Engineer: The target is Na(+)-translocating NADH-quinone reductase subunit F.

Target sequence: MSKALTKQELHNLAMNHVGKELEQRGFEFIAINSQLGRHPQFVCIDKNAQYFFVLVKAVLLPENPNNYDIVWMETFKNHAKSKNAKVLYAGVGLGNPNGEELPIMLNEDYLIEYNGIQIIETHLN

Starting nanobody sequence: QLQLVESGGGLVQAGGSMRLSCAASRNIENDWVGWHRQAPGKQRELVAKILGTSTNYADSVKGRFTISRDNTKNTVYLQMNSLKVEDTAVYYCAAFDLRAMDLYWGQGTQVTVSS

Modelled complex:
């Protein structure tokens, strides 16, 4: 019997997409945490010894995956700065190809809206 | 909150040896730990790292520096041999605390290599 994906499973799906891109970009993973409500989802270091805290958000389409809580993000950015880390954000939109009101089903096709990993700029103040 | 305290820095002649210690406030056996250094006017750089039994080194220190761990003392060491003037820097340890899911830094220890 086909099964609708849970929120945790949708989050895991988003993390798999983002993790693949991080690996393809040559980041080295220091830590991974897929548990909902825990941040960051990835901690990475690049070839220049720069630490990155990577935030992953899965949303159900038509919700815009690029939208995030600006106040919360500024707080998180300041925290990362105090740790000598930069912040990356990756929003992943997921949907059922047969309709927005339909759940995403295990082992069935899904729509993805994913514009890649974004750097959260520190000069925004 | 994980606390890290570096020690063992000081003045040493070129060609000499020195061992730095990074003492943790709890067991860090399963945590990623890195030694960094920052020379005046330069960017902080990662010189050595350890996760479990896996170690890795920057090219500039490979063969001269050794990172190791004593889990009975919650301490990570950096053995520095054949020291050069360009090794002069403040040395920092950093650990990623899996319990808190956060990065913690020590206050640093000065290493000065004189010719």
């Amino acid at each position: 019997m086909s099964k609708a994906l849970t929120k945790q499973e949708l989050h895991n799906l988003a993390m798999n997409h983002v993790g693949k891109e991080l690996e393809q970009r040559g980041f080295e993973f220091i830590a991974i945490n897929s548990q909902l409500g825990r941040h960051p989802q990835f901690v990475c270091i690049d070839k220049n010894a720069q630490y990155f805290f990577v935030l992953v958000k899965a949303v159900l389409l038509p919700e815009n995956p690029n939208n995030y809580d600006i106040v919360w993000m500024e707080t998180f950015k300041n925290h990362a700065k105090s740790k000598n880390a930069k912040v990356l954000y990756a929003g992943v939109g997921l949907g059922n190809p047969n309709g927005e009101e339909l759940p995403i089903m295990l082992n069935e096709d899904y729509l993805i809206e994913y514009n890649g990993i974004q750097i959260i700029e520190t000069h925004l103040n | 909150q994980l606390q890290l305290v570096e020690s063992g820095g000081g003045l040493v002649q070129a060609g000499g040896s020195m061992r730095l210690s990074c003492a943790a406030s709890r067991n860090i056996e399963n945590d990623w730990v890195g030694w960094h250094r920052q020379a005046p006017g330069k960017q902080r750089e990662l010189v050595a790292k350890i996760l479990g039994t896996s170690t890795n080194y920057a090219d500039s220190v490979k063969g001269r520096f050794t990172i190791s761990r004593d889990n009975t003392k919650n301490t990570v060491y950096l053995q520095m041999n054949s020291l050069k003037v360009e090794d002069t820097a403040v040395y920092y340890c950093a650990a990623f605390d899996l319990r808190a899911m956060d990065l913690y830094w020590g206050q640093g220890t000065q290493v000065t290599v004189s010719s």

Analyst: Every structure and outcome here is predicted, and none is measured.

Engineer: With residues numbered sequentially along each chain, the first candidate makes two swaps in the binder's CDR3, F96I and D102N. How does it compare with the start, our baseline?

Analyst: Predicted affinity decreases sharply. In the baseline, Phe96 rests against the target's Ile30, Ala31 and Val43, while Asp102 hydrogen-bonds to target His79 and forms a salt bridge with Lys83. Isoleucine removes the ring and asparagine the charge. The candidate has no reliable pose, and either swap could be responsible.

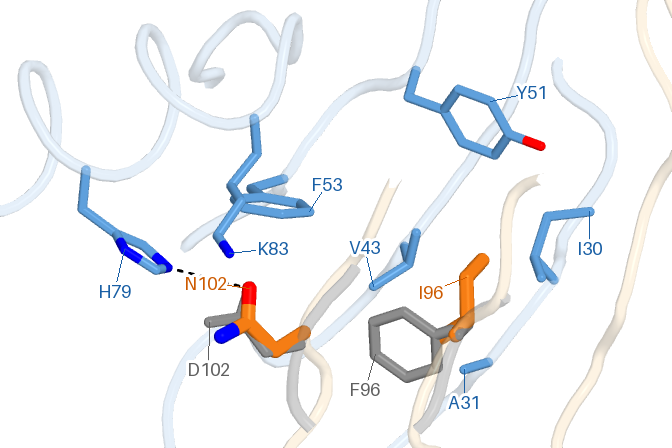
F96I and D102N are shown with old side chains gray, new ones orange, and target residues, including Ile30, Val43, His79 and Lys83, blue. Only one of the repeated predictions is pictured each time, with dashes for its possible hydrogen bonds; the text goes by what most predictions agree on, which may be fewer bonds.

Engineer: What about A100Y with M101S, also in CDR3?

Analyst: The pair is predicted to be severely damaging. Ala100 only grazes target Arg38, and Met101 lies against target Asn33. The swaps add a bulky ring and shorten a flexible, nonpolar side chain, but without a dependable pose their effects cannot be traced.

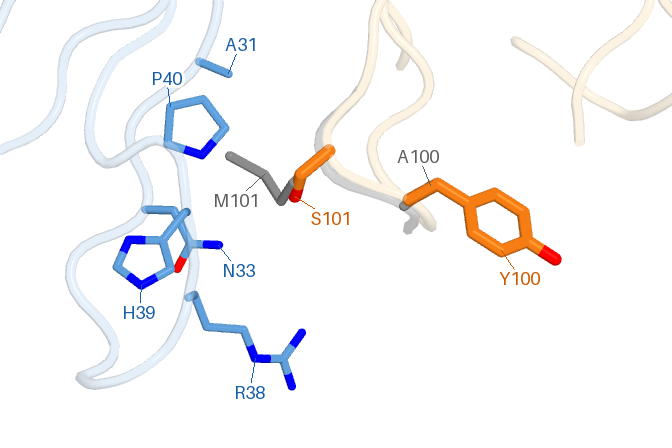
A100Y and M101S appear with target Asn33, Arg38 and Pro40.

Engineer: And F96W alone?

Analyst: It is predicted to stabilize the complex. Tryptophan keeps the contacts with target Ile30, Ala31 and Val43 and extends to Pro40 and Phe53. Elsewhere, binder Lys49 now presses against target Glu28, and binder Met101 against target Arg38. Wider coverage of the hydrophobic patch plausibly helps in this setting. This becomes the baseline.

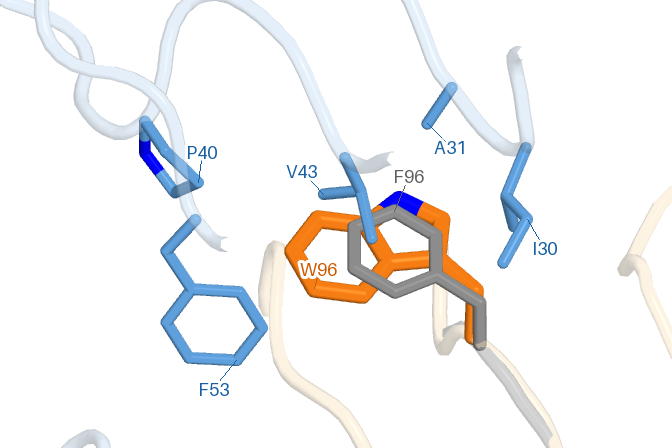
F96W is shown among target Ile30, Ala31, Pro40, Val43 and Phe53.

Engineer: How do the neighboring CDR3 swaps D102S and L103M fare?

Analyst: That candidate is expected to be a much weaker binder. Serine cannot reproduce Asp102's salt bridge. Leu103 nestles against target Tyr51 and Phe53, with a backbone hydrogen bond to Lys83, and methionine would fill that space differently. No convincing binding mode emerges.

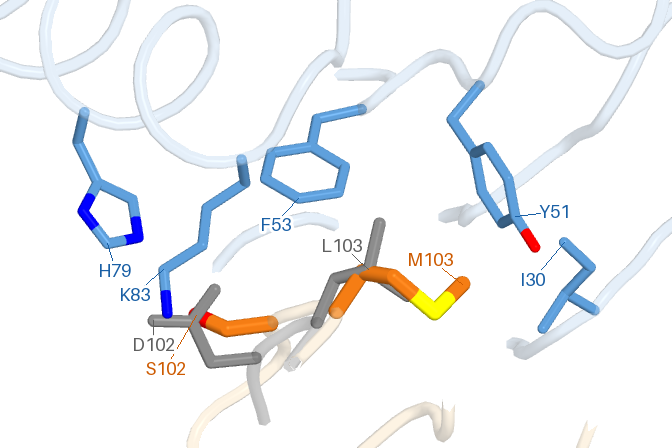
D102S and L103M are overlaid on the earlier pose beside target Tyr51, Phe53, His79 and Lys83.

Engineer: What happens with W32I in CDR1, plus M101S?

Analyst: It underperforms badly in silico. Trp32 covers target Ile30 and Tyr51, and Met101 touches target Asn33 and Arg38. Both replacements are smaller, so lost packing is a reasonable guess, though the candidate's placement is too uncertain to confirm it.

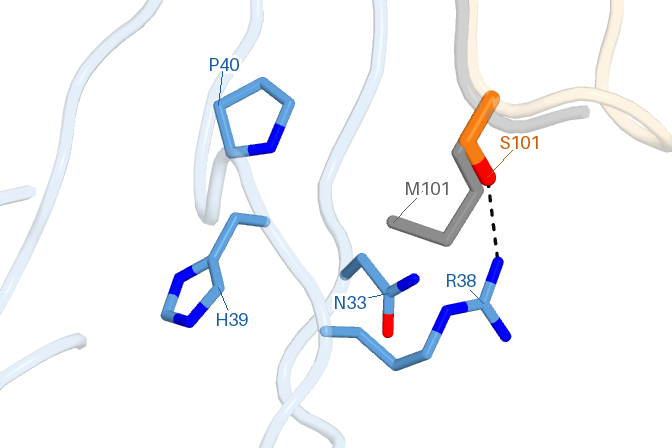
M101S appears with target Asn33, Arg38, His39 and Pro40.

Engineer: In CDR2, what does K49H do?

Analyst: Predicted affinity decreases steeply. Lys49 lies along target Glu28 and forms a salt bridge with it, whereas histidine makes only a hydrogen bond. Histidine is shorter and mostly uncharged at neutral pH, which suggests that lysine's reach and charge matter here.

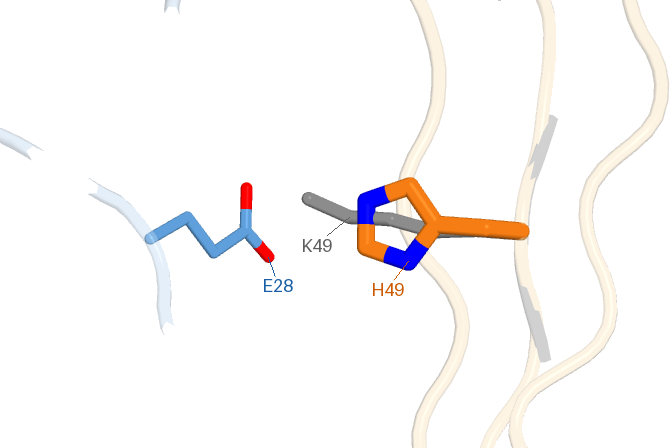
K49H is shown beside target Glu28.

Engineer: Next is M101Q with L103E. What is the prediction?

Analyst: The swaps are predicted to destabilize the complex greatly. Both make nonpolar side chains polar, and glutamate would bring a charge to where Leu103 meets the target's aromatic Tyr51 and Phe53. Burying it could be costly, but there is no trustworthy pose to examine.

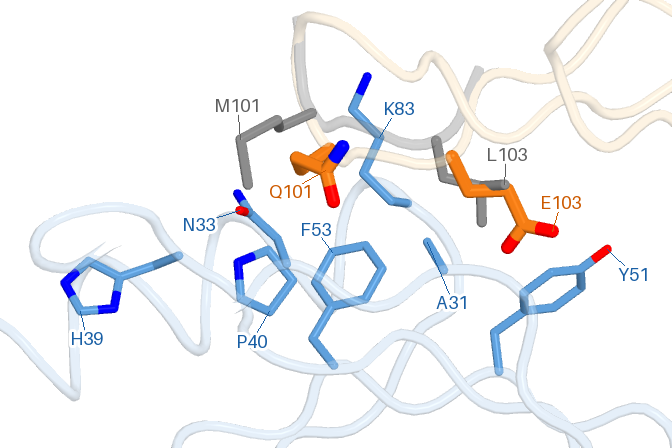
M101Q and L103E are laid onto the earlier pose near target Asn33, Tyr51 and Phe53.

Engineer: And K49A together with L103I?

Analyst: This is expected to be a far weaker binder. Alanine cannot pair with target Glu28, and isoleucine moves the branch at binder position 103 closer to the backbone. The pose is unresolved. The lost charge may be explanation enough, so this says little about isoleucine itself.

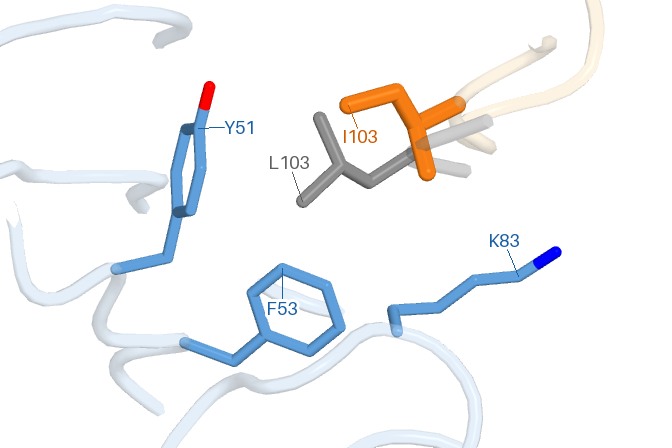
L103I appears with target Tyr51, Phe53 and Lys83.

Engineer: What about A94M, at the base of CDR3?

Analyst: It underperforms the baseline in silico. Ala94 scarcely reaches target Tyr51, and methionine makes fuller contact with it, but binder Lys49 stops packing against target Glu28. The added contact may come at the price of a poorer fit elsewhere.

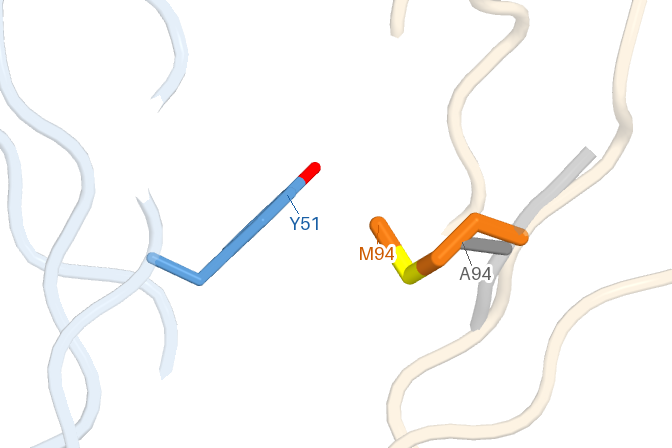
A94M is shown next to target Tyr51.

Engineer: How does N56G in CDR2 do with L98R in CDR3?

Analyst: Predicted affinity increases. Binder position 56 has no lasting target contact before or after, and position 98 goes from none to just brushing target Arg38. The contacts do not explain the gain, and neither swap can be credited alone. Both join Trp96 in the baseline.

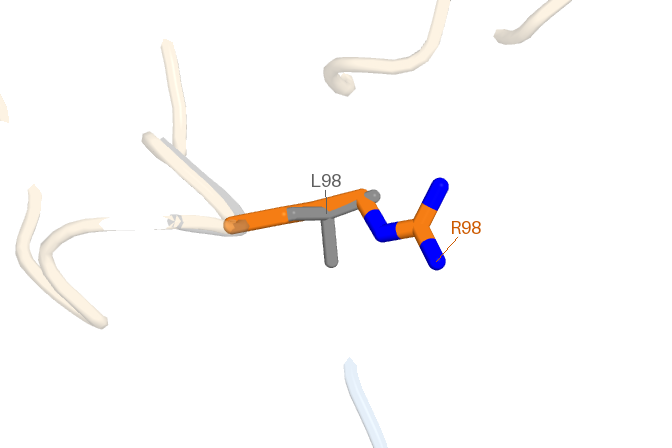
L98R is shown with no target residue near enough to draw.

Engineer: What comes of W32A with L103W?

Analyst: The combination is predicted to be damaging. Ala32 keeps target Ile30 but loses Tyr51. Trp103 leans on target Ile30 and hydrogen-bonds to Tyr51, giving up leucine's aromatic packing and backbone bond to Lys83. The binder also shifts: its Lys49 gains a hydrogen bond to the backbone of target Phe29, its Arg98 gains one to target Asn33, and its Trp96 trades target Ala31 for Tyr51. Framework His36 loses its hold on Tyr51. The new contacts apparently fail to repay those lost.

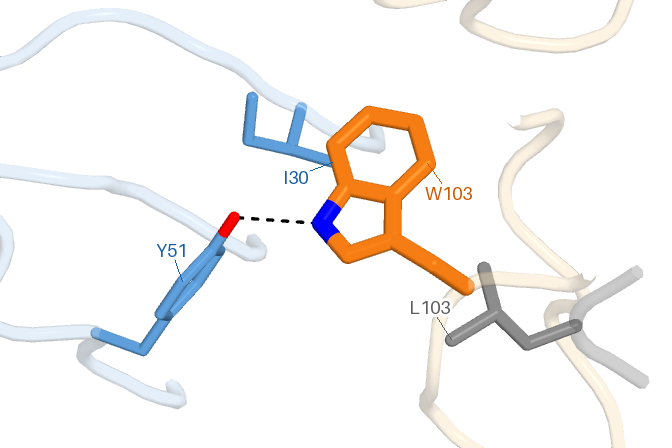
L103W appears near target Ile30 and Tyr51, with the old binder laid onto the new pose.

Engineer: How does K49H behave on the current baseline?

Analyst: Again it is predicted to be strongly damaging. The salt bridge and packing with target Glu28 give way to a hydrogen bond, supporting the inference that a polar contact is a poor substitute for this charge pair.

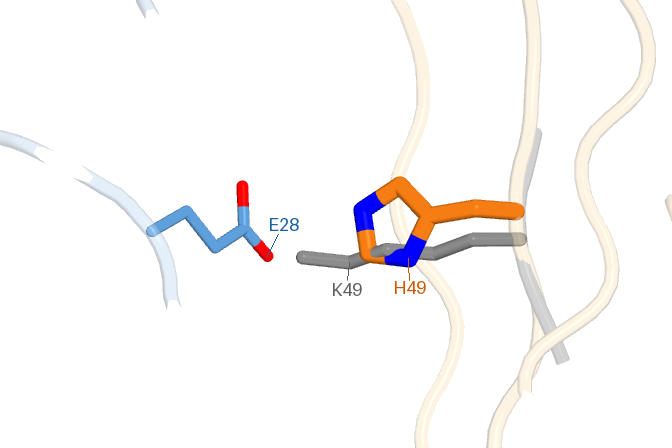
K49H is drawn with target Glu28.

Engineer: And L103W by itself?

Analyst: Predicted affinity decreases greatly, and the binder finds no well-defined pose. Tryptophan may be too large for leucine's place against target Tyr51 and Phe53. The loss is milder alongside W32A, perhaps because trimming binder Trp32 leaves room for another arrangement.

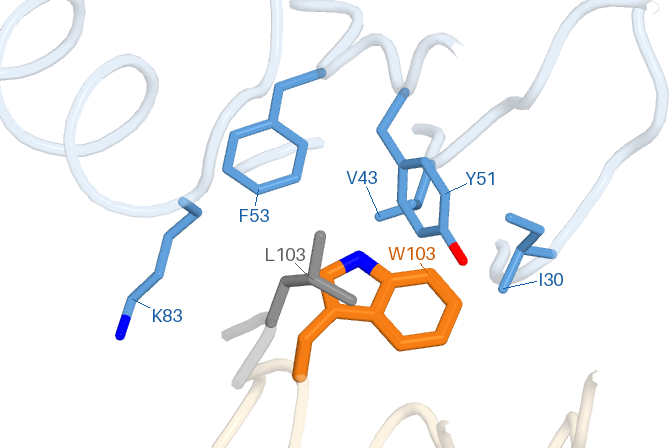
L103W is shown among target Ile30, Val43, Tyr51, Phe53 and Lys83.

Engineer: What do D102N and L103F do together?

Analyst: They are predicted to destabilize the complex severely. Asparagine resembles aspartate in shape but lacks the charge that pairs with target Lys83, and phenylalanine is bulkier and stiffer than leucine. With no credible pose, the two effects remain entangled.

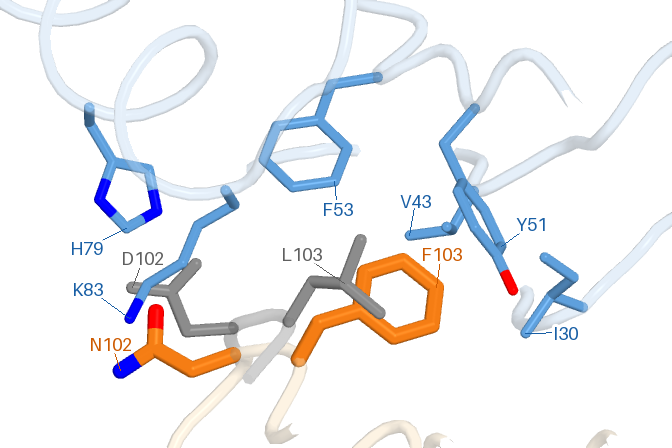
D102N and L103F appear with target Tyr51, Phe53, His79 and Lys83.

Engineer: How about K49E with L103H?

Analyst: That candidate underperforms by a wide margin in silico. Glutamate would face target Glu28 with a like charge, and histidine would put a polar ring in leucine's hydrophobic spot. Both explanations are inferences, since the binder cannot be placed reliably.

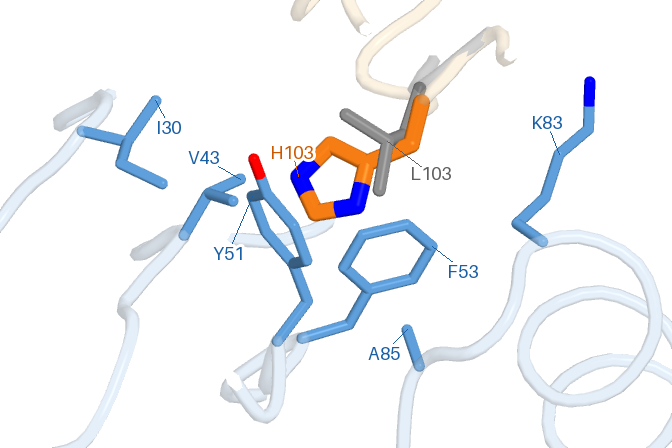
L103H is overlaid on the earlier pose near target Tyr51, Phe53 and Lys83.

Engineer: And W32M with L103Y?

Analyst: A much weaker binder is expected. Trp32 and Leu103 both touch target Tyr51, so the swaps reshape its surroundings, removing an aromatic side chain in one place and adding one in another. No clear pose shows what replaces those contacts.

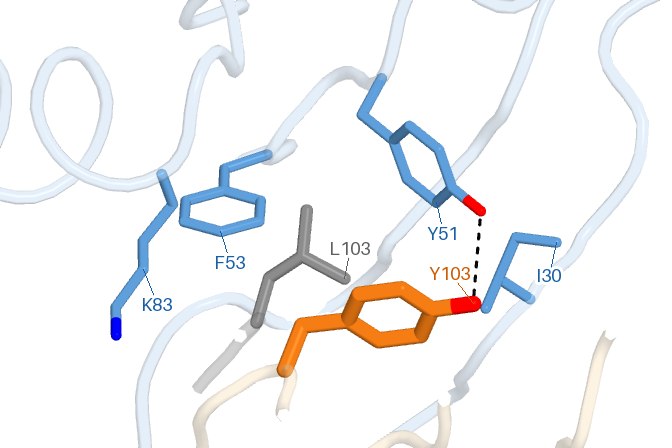
L103Y is shown with target Ile30, Tyr51, Phe53 and Lys83.

Engineer: What about N30G in CDR1, combined with W96Y?

Analyst: The pair is predicted to be advantageous. Tyr96 retains target Ile30, Ala31 and Val43 but lets go of Pro40 and Phe53, while binder Trp32 picks up target Ile45. Binder position 30 makes no persistent contact either way, though glycine might let CDR1 settle differently. The swaps cannot be separated, but tryptophan's extra reach at 96 appears dispensable. Both enter the baseline.

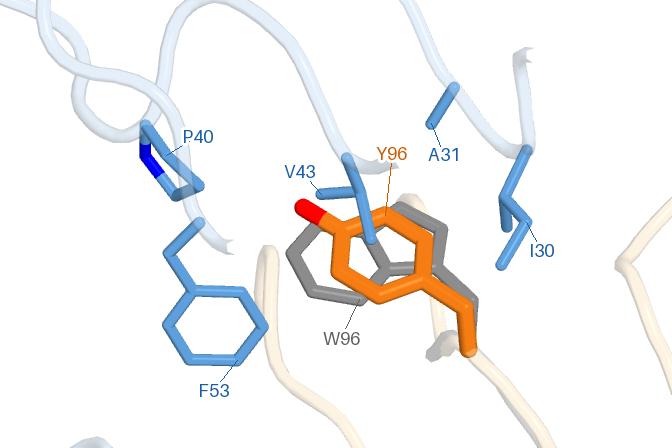
W96Y appears among target Ile30, Ala31, Pro40, Val43 and Phe53.

Engineer: How does W32F with Y96V compare?

Analyst: It outperforms the baseline in silico. Phe32 still covers target Ile30 and Tyr51, without tryptophan's contacts to Glu28 and Ile45 or its hydrogen bond to Tyr51. Val96 keeps target Ile30 and Val43 and releases Ala31. Binder Met101 moves from target Arg38 and His39 to Ala31 and Ile32, framework Leu46 meets target Ala49, and binder Lys49 loses its packing on Glu28 while keeping the salt bridge. Together the smaller side chains may let the binder sit better on the target's strands. Both are carried forward.

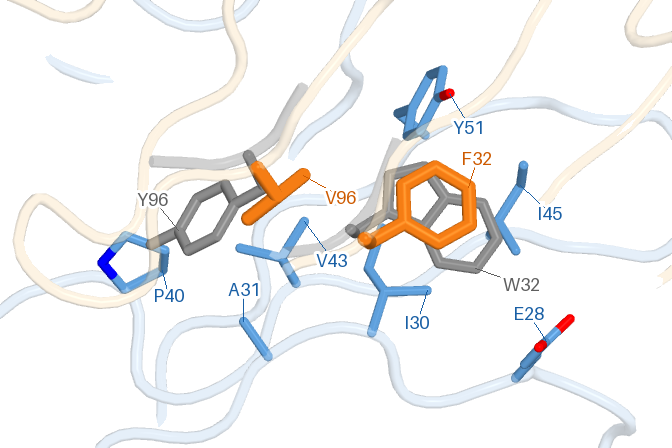
W32F and Y96V are shown with target Ile30, Ala31, Val43, Ile45 and Tyr51.

Engineer: And F32L with D102E?

Analyst: Predicted affinity decreases sharply. Leu32 holds target Ile30 but loses Tyr51. Glu102 preserves the bonds to target His79 and Lys83 and adds packing on Lys83. The binder's Val96, Arg98 and Met101 gain contacts with target Tyr51, Ala31 and Val43, respectively, while its Leu46 leaves Ala49. The missing ring or the longer acid could be at fault, and the baseline stays.

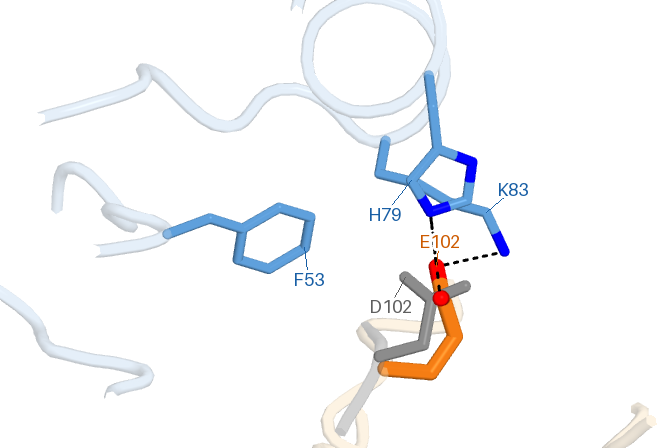
D102E appears beside target Phe53, His79 and Lys83.

Engineer: Which design is best overall?

Analyst: The one carrying N30G, W32F, N56G, F96V and L98R relative to the start. It is expected to be a far stronger binder, and its interface is modelled with confidence.

Final sequence: QLQLVESGGGLVQAGGSMRLSCAASRNIEGDFVGWHRQAPGKQRELVAKILGTSTGYADSVKGRFTISRDNTKNTVYLQMNSLKVEDTAVYYCAAVDRRAMDLYWGQGTQVTVSS

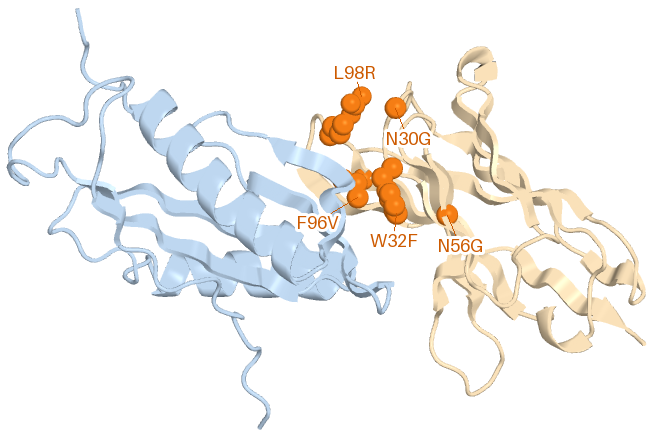
The whole final complex is shown with the target pale blue, the binder pale orange and side chains that differ from the start as orange spheres.

Engineer: What does this target want from a binder?

Analyst: The predictions favor hydrophobic cover for the target's strand residues Ile30, Val43, Tyr51 and Phe53. On the binder, that means an aromatic ring at 32, leucine at 103, and a side chain at 96 that packs on Ile30 and Val43, where valine suffices alongside Phe32. Flexible Met101 extends the cover to target Ala31, Ile32, Asn33, Pro40 and Phe42.

Around that patch, they favor binder Lys49 paired with target Glu28, and binder Asp102 with His79 and Lys83 on the target's helix. The binder's His36 hydrogen-bonds to target Tyr51, its Trp105 to the backbone of Lys83, and its Arg99 makes a backbone bond to Arg38, although no swap tests these positions.

The predictions argue most directly against histidine at 49, tryptophan at 103 and methionine at 94. Candidates that remove the ring at 32, make 101 polar, or otherwise replace Asp102 or Leu103 also all underperform in silico, but those swaps come in pairs, so each individual preference is less certain.